User: The target is a bacterial L-dopachrome isomerase: MPMLNLKCTKEIPAELLPELSGLIAGGIGKPEQYVMVVAEKATIMMAGIEGDAAFAEVKSLGGLNAAVNRSISENLCELLHMKLDIPPERIYINFESLERDHWGWNGSTFS
The starting binder is a nanobody: EVQLVESGGGLVQAGGSLRLSCVASGITEDLNGMAWYRQPPGNERDWVATIMLDVPDYADSVKGRFTVSRDNAKNTLYLQMNSLEPEDTATYYCWDIIDDIWGQGTLVTVSS

In silico complex, binder last:
Amino acid sequence: MPMLNLKCTKEIPAELLPELSGLIAGGIGKPEQYVMVVAEKATIMMAGIEGDAAFAEVKSLGGLNAAVNRSISENLCELLHMKLDIPPERIYINFESLERDHWGWNGSTFS
Amino acid sequence: EVQLVESGGGLVQAGGSLRLSCVASGITEDLNGMAWYRQPPGNERDWVATIMLDVPDYADSVKGRFTVSRDNAKNTLYLQMNSLEPEDTATYYCWDIIDDIWGQGTLVTVSS
């Protein structure tokens, strides 16, 4: 039940979505069939400067901790840098663990 | 301490049936995101079935033969295995996907 919400100054090519999905599934250690990736193009200012940047939210019902989060930060930044030429220093990533009653799916919650 | 313990494995002839149980102990949370995996001898763990909030899903190789279910009142996950084939020989594991807890496994051997 992980999700990645990615806002990026570059257009996200369709072939990158499977790589993002696999990165999140593998990083959190959950089945990819329950991973959602949302990607959209956005205008971003960081440090008062417009330019290549990204903002990501990684949310999960379980599986997030300091070590997992560092690994995802490293791998996501490397992927966006390698594929989209976005400098890692212009990537913010928020990590959020949600409680069972705060995660809805299929008309219910996991509580 | 939270634990998952599988049982019900054994030796069965091809075409036979077994029901596996996975009992959760020391847990206060519902079994809302559970899976069965299996590890054939000398191979990696393969997905078998998932039950997510009472919505089951199955690997193609077991559809129509296996049924996953749960009884939250007993903190127990079940796998009903029918029409067993020698290719079903494996150690079967239950997994709490949300809390990332694995059982120790129960061996199923299907003889021809």
Where do they meet?

Reply: Binder CDR2 covers target Y34, W105 and F110, CDR3 lies against target M1, K30, P31, L61 and R100, and CDR1 reaches the target's C-terminus. Numbering is sequential along each chain, with no antibody scheme. All structures and effects on binding here are computed, not measured. Each variant changes the template, meaning the best binder so far.

User: Would N32P with I98V disrupt binding?

Reply: Yes, binding is predicted to weaken. Proline loses N32's hydrogen bonds to the backbone of target F110 and S111. Valine still touches target L61 but no longer reaches M1, R100 or F110. Either loss could be responsible.

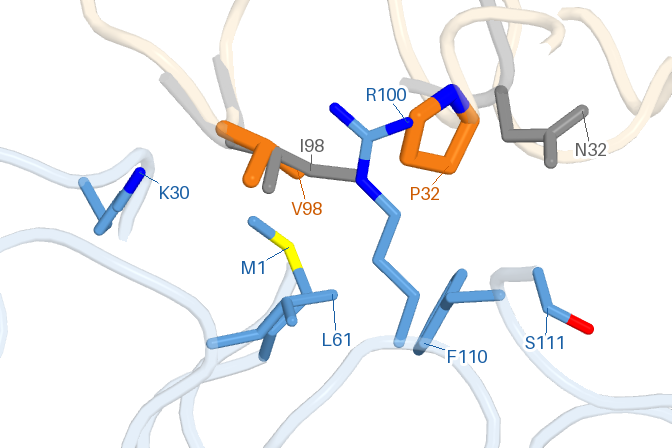
N32P and I98V near target L61, R100, F110 and S111, with old side chains gray, new ones orange and target residues blue. Here and below, any dashes link polar atoms that lie close in one sampled model; the text follows the consensus of the predictions, so the two can differ.

User: Does V55P favour or disfavour binding?

Reply: It disfavours binding in the model. V55 rests against target W105, whereas proline makes no lasting contact. Binder N32 also loses a hydrogen bond, and a new salt bridge from binder D96 to target R100 apparently cannot compensate.

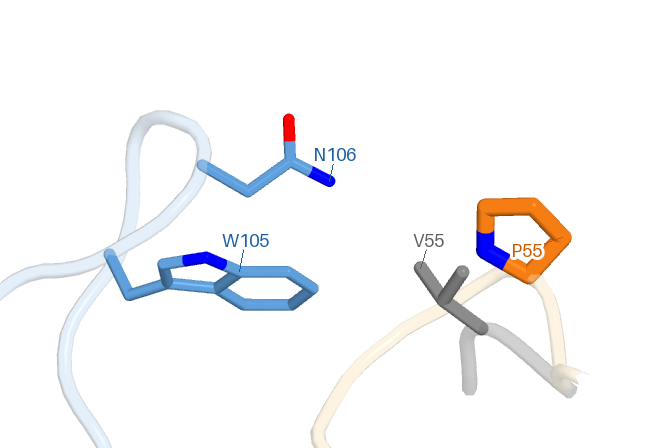
V55P beside target W105 and N106.

User: Would the binder bind better or worse after M52W with I98L?

Reply: Much worse, by prediction. M52 nestles among target M1, Y34, W105 and F110, where tryptophan may be too bulky. However, the variant cannot be placed reliably, so contacts cannot explain the result.

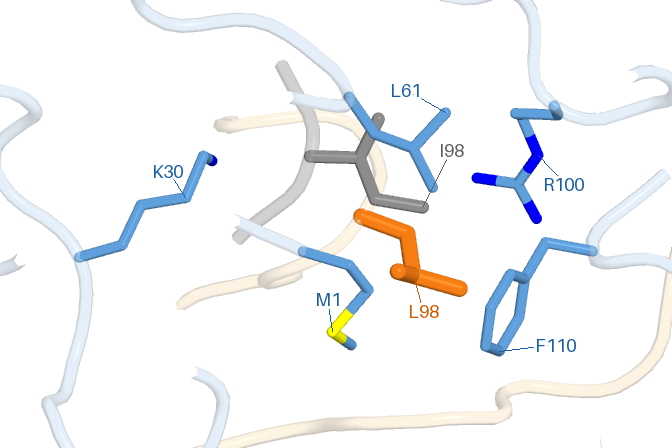
I98L near target M1, L61, R100 and F110.

User: How does W95Y change affinity?

Reply: It raises predicted affinity, and this variant becomes the template. Both rings lie against target P31. The smaller tyrosine may let CDR3 settle better: binder I97 gains contact with target Y34, and binder D100 forms a salt bridge with target K30.

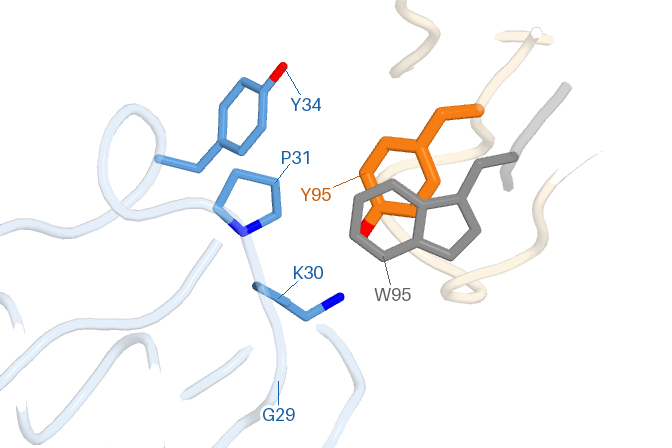
W95Y near target K30, P31 and Y34.

User: Does E29D improve or worsen binding?

Reply: Neither; it looks neutral in the model, so E29 stays. Aspartate keeps the contact with target R100 and adds a salt bridge, but binder D100 loses its bridge to target K30, perhaps cancelling the gain.

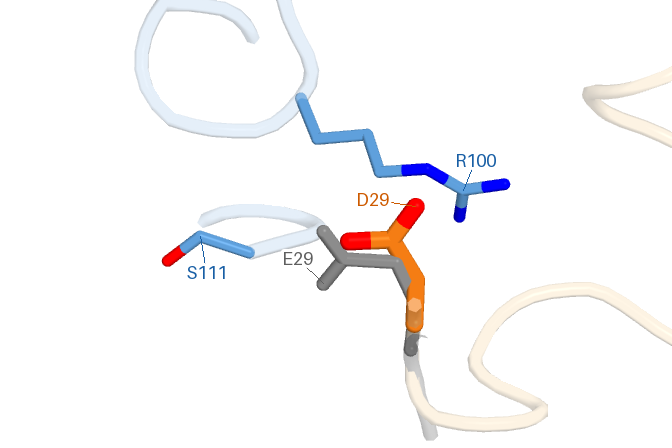
E29D beside target R100 and S111.

User: Does D99Y make the association less stable?

Reply: No, computed stability is about the same, and the template stands. Tyrosine only grazes target R100, where aspartate forms a salt bridge, suggesting that this bridge contributes little.

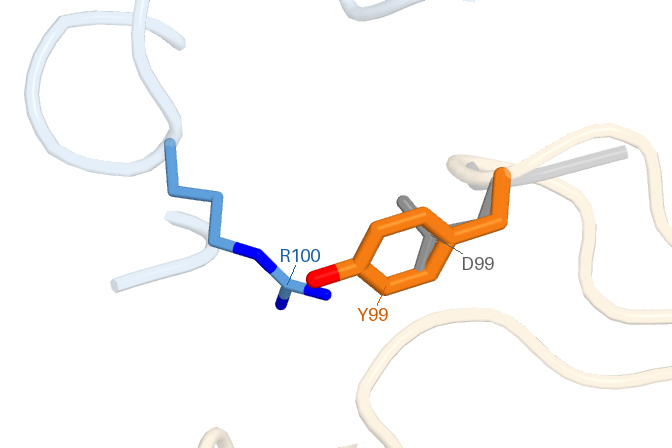
D99Y beside target R100.

User: Would I97T disrupt binding?

Reply: Yes, weaker binding is expected. The backbone hydrogen bond to target K30 survives, but the smaller, polar threonine loses isoleucine's packing against target M1 and Y34. Binder N32 and T50 also lose hydrogen bonds. Hydrophobic bulk here probably helps seat the binder.

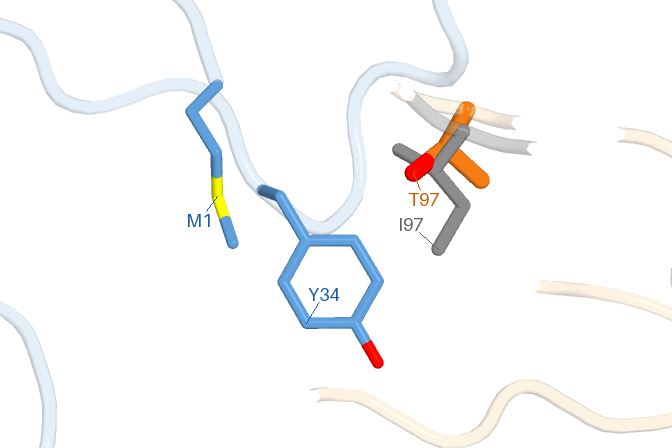
I97T near target M1 and Y34.

User: Does T50N with D99I favour or disfavour binding?

Reply: The pair favours predicted binding, and both changes enter the template. Asparagine, like threonine, touches and hydrogen-bonds to target Y34. Isoleucine gives up the salt bridge to target R100 and hardly reaches it. These contacts do not explain the gain, and neither change can be credited alone.

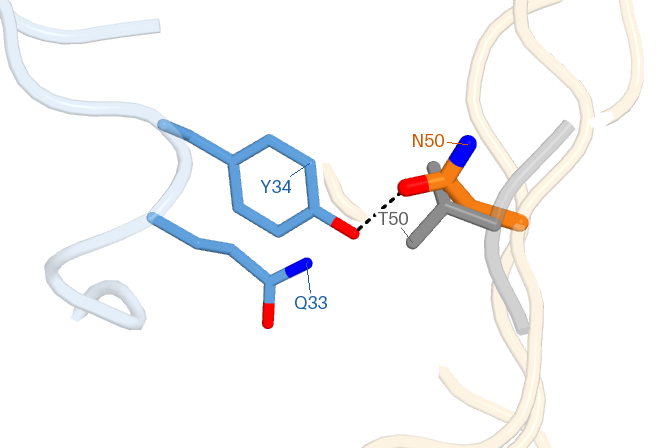
T50N beside target Q33 and Y34.

User: Would binding be better or worse after L53I?

Reply: Better, the model suggests, so I53 is carried forward. Leucine contacts target T109 and F110, while isoleucine adds W105 and S108. Branching nearer the backbone seems to fit this target loop more closely.

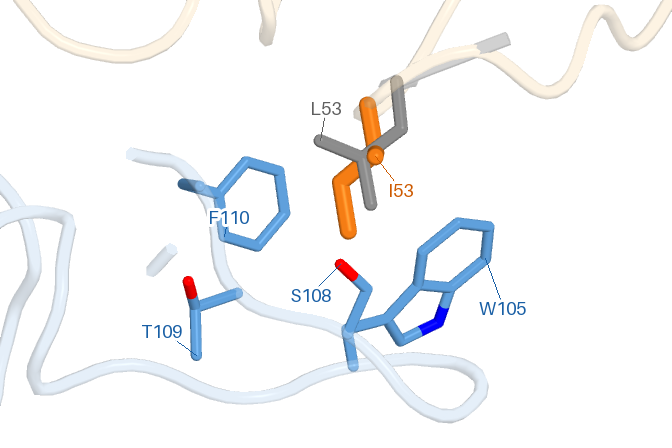
L53I near target W105, S108, T109 and F110.

User: How does I98M change affinity?

Reply: It lowers predicted affinity. Methionine keeps isoleucine's contacts with target K30, L61, R100 and F110 and adds M1, so lost contacts are not the explanation. Its flexible chain may cost more to hold still.

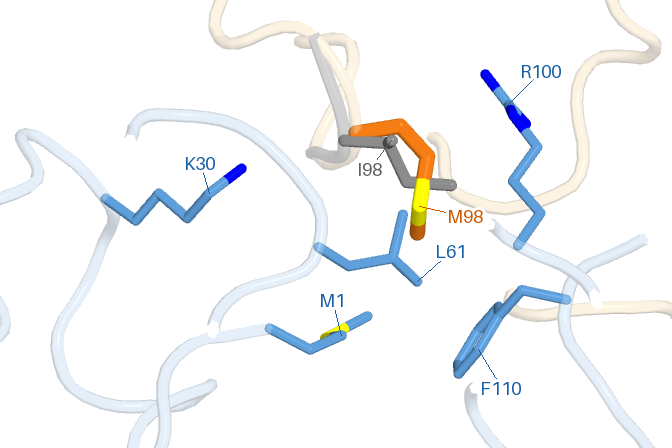
I98M near target M1, L61, R100 and F110.

User: Can you tell me whether E29Y improves or worsens binding?

Reply: Neither; predicted binding is similar, and the template keeps E29. Both side chains lean on target R100, so the negative charge appears dispensable.

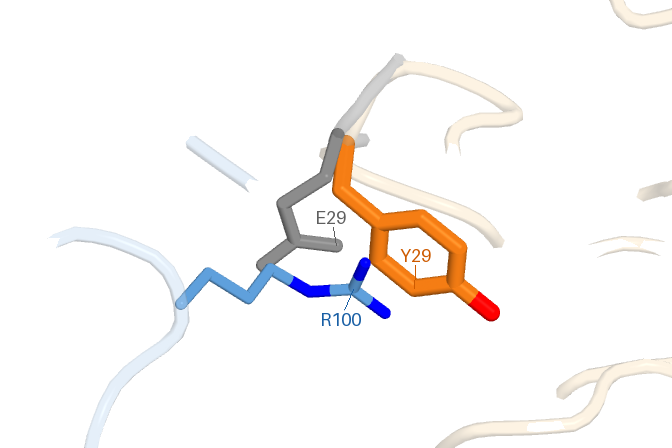
E29Y beside target R100.

User: Does I98D make the association less stable?

Reply: Yes, far less stable in the model. Aspartate gains a salt bridge with target R100 but abandons L61 and F110. Placing a charge among hydrophobic side chains probably costs more than the bridge returns.

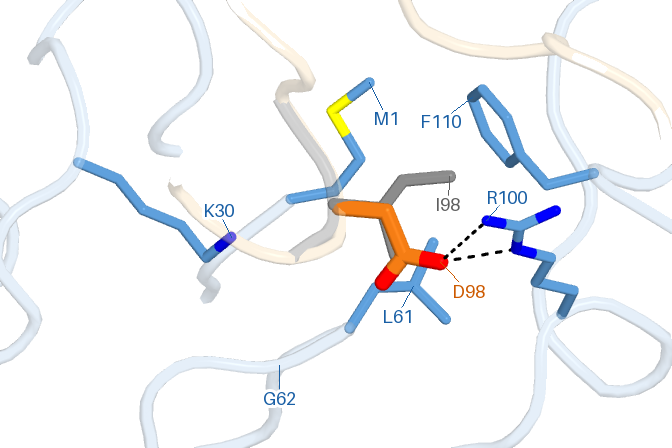
I98D near target L61, R100 and F110.

User: Would N32I with I98F disrupt binding?

Reply: Yes, predicted binding falls sharply. Isoleucine cannot make N32's hydrogen bonds to the backbone of target F110 and S111. Phenylalanine keeps I98's partners, but binder I53 loses target S108 and T109, hinting at a shifted fit. The effects of the two changes cannot be separated.

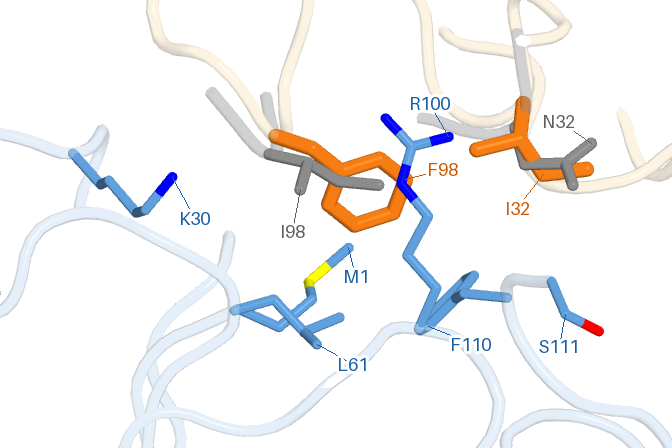
N32I and I98F near target L61, R100, F110 and S111.

User: Does M52V with I98Q favour or disfavour binding?

Reply: It strongly disfavours modelled binding. No dependable arrangement emerges, so the new contacts are unknown. Valine may be too short to span target Y34, W105 and F110, or glutamine too polar beside target L61.

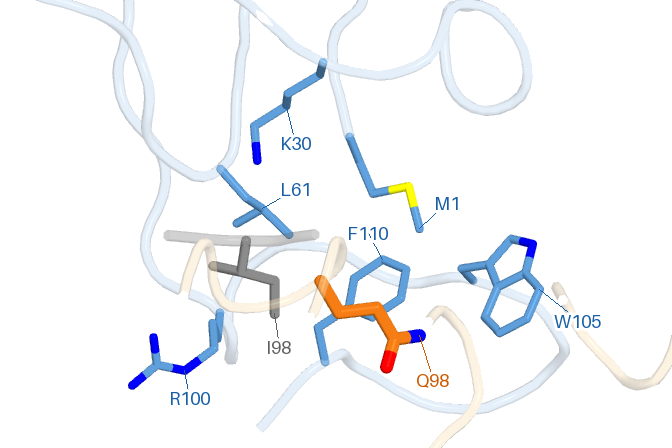
I98Q near target L61, R100, W105 and F110.

User: Would the binder bind better or worse after M52L?

Reply: Neither; similar binding is expected, and M52 stays. Leucine touches target Y34, W105 and F110 just as methionine does, so these rings seem to accept either medium-sized hydrophobic residue.

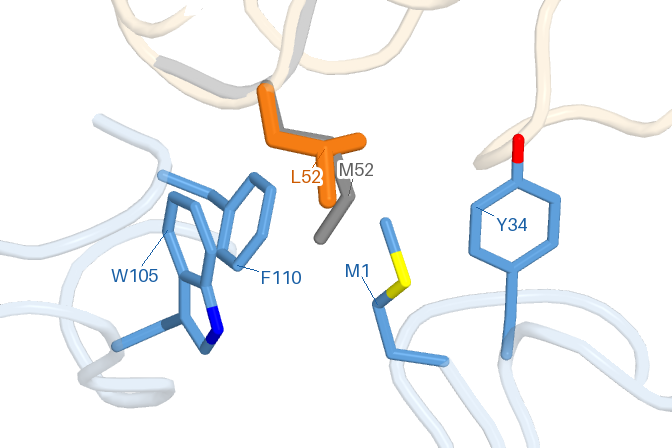
M52L among target Y34, W105 and F110.

User: How does E29L with I98L change affinity?

Reply: It greatly lowers predicted affinity. L29 only brushes target R100, and binder N32 stops packing against target F110, although L98 retains isoleucine's partners. Since position 29 tolerates other changes, altered branching at 98 is the likelier cause, but no variant isolates it.

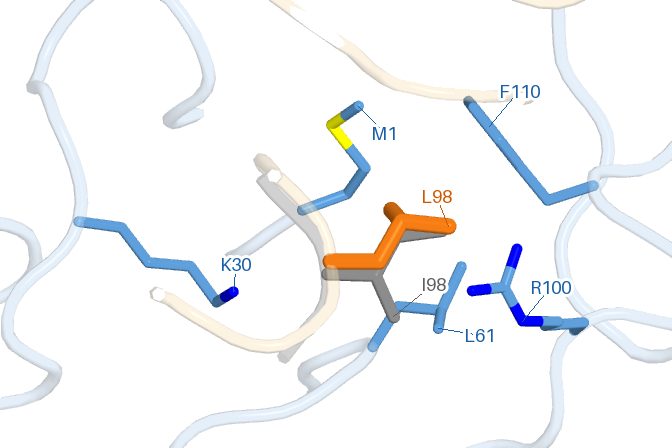
I98L near target M1, L61, R100 and F110.

User: Does D100Y improve or worsen binding?

Reply: It worsens computed binding greatly. Tyrosine makes new contacts, including target P2, I28, S60 and G62, but the salt bridge to target K30 disappears, as does binder I98's backbone hydrogen bond to that lysine. Those polar links apparently outweigh the extra surface.

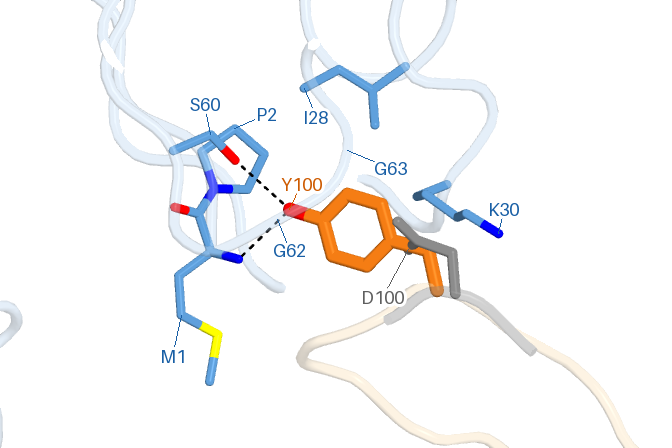
D100Y near target M1, P2, I28, K30 and S60.

User: Does I97W with D100Q make the association less stable?

Reply: Yes, it is predicted to be much less stable. Tryptophan keeps target Y34 but trades M1 for P31 and Q33. Glutamine hydrogen-bonds to the backbone of target I28 and G29 but loses the salt bridge to K30. Either the added bulk or the missing charge could be responsible.

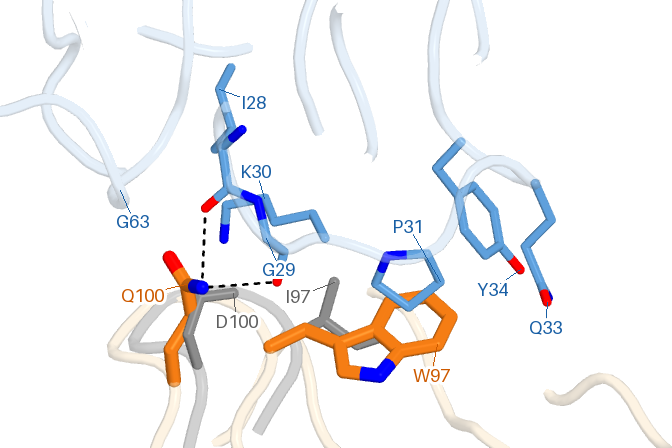
I97W and D100Q near target K30, P31, Q33 and Y34.

User: Which design is best overall?

Reply: The one carrying T50N, L53I, W95Y and D99I, which has a confidently modelled interface and is predicted to bind far better than the start: EVQLVESGGGLVQAGGSLRLSCVASGITEDLNGMAWYRQPPGNERDWVANIMIDVPDYADSVKGRFTVSRDNAKNTLYLQMNSLEPEDTATYYCYDIIIDIWGQGTLVTVSS

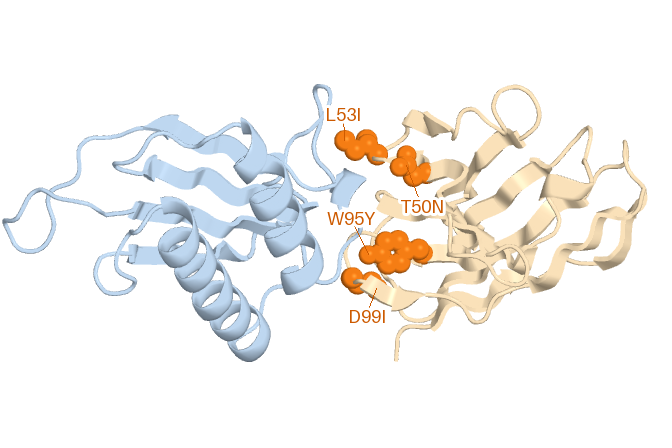
The final complex, with the target pale blue, the binder pale orange and side chains that differ from the start as orange spheres.

User: What does this target want from a binder?

Reply: The predictions favour closely fitted hydrophobic side chains flanked by specific polar links. In CDR3, that means isoleucine at 98 against target L61, R100 and F110, isoleucine at 97 against target M1 and Y34, tyrosine at 95 on target P31, and aspartate at 100 paired with target K30.

In CDR2, they favour methionine or leucine at 52, isoleucine at 53 and valine at 55, covering the aromatic patch around target W105 and F110. In CDR1, asparagine at 32 appears useful for hydrogen-bonding to the target's terminal backbone, though it never changes alone. Binder N50 and I99 are supported only as a pair.

Binder positions 29 and 99 look tolerant, and salt bridges to target R100 bring no evident benefit. The predictions argue against replacing binder I98, especially with a charge, putting proline at 55 or threonine at 97, and trading the salt bridge to target K30 for a broader spread of contacts.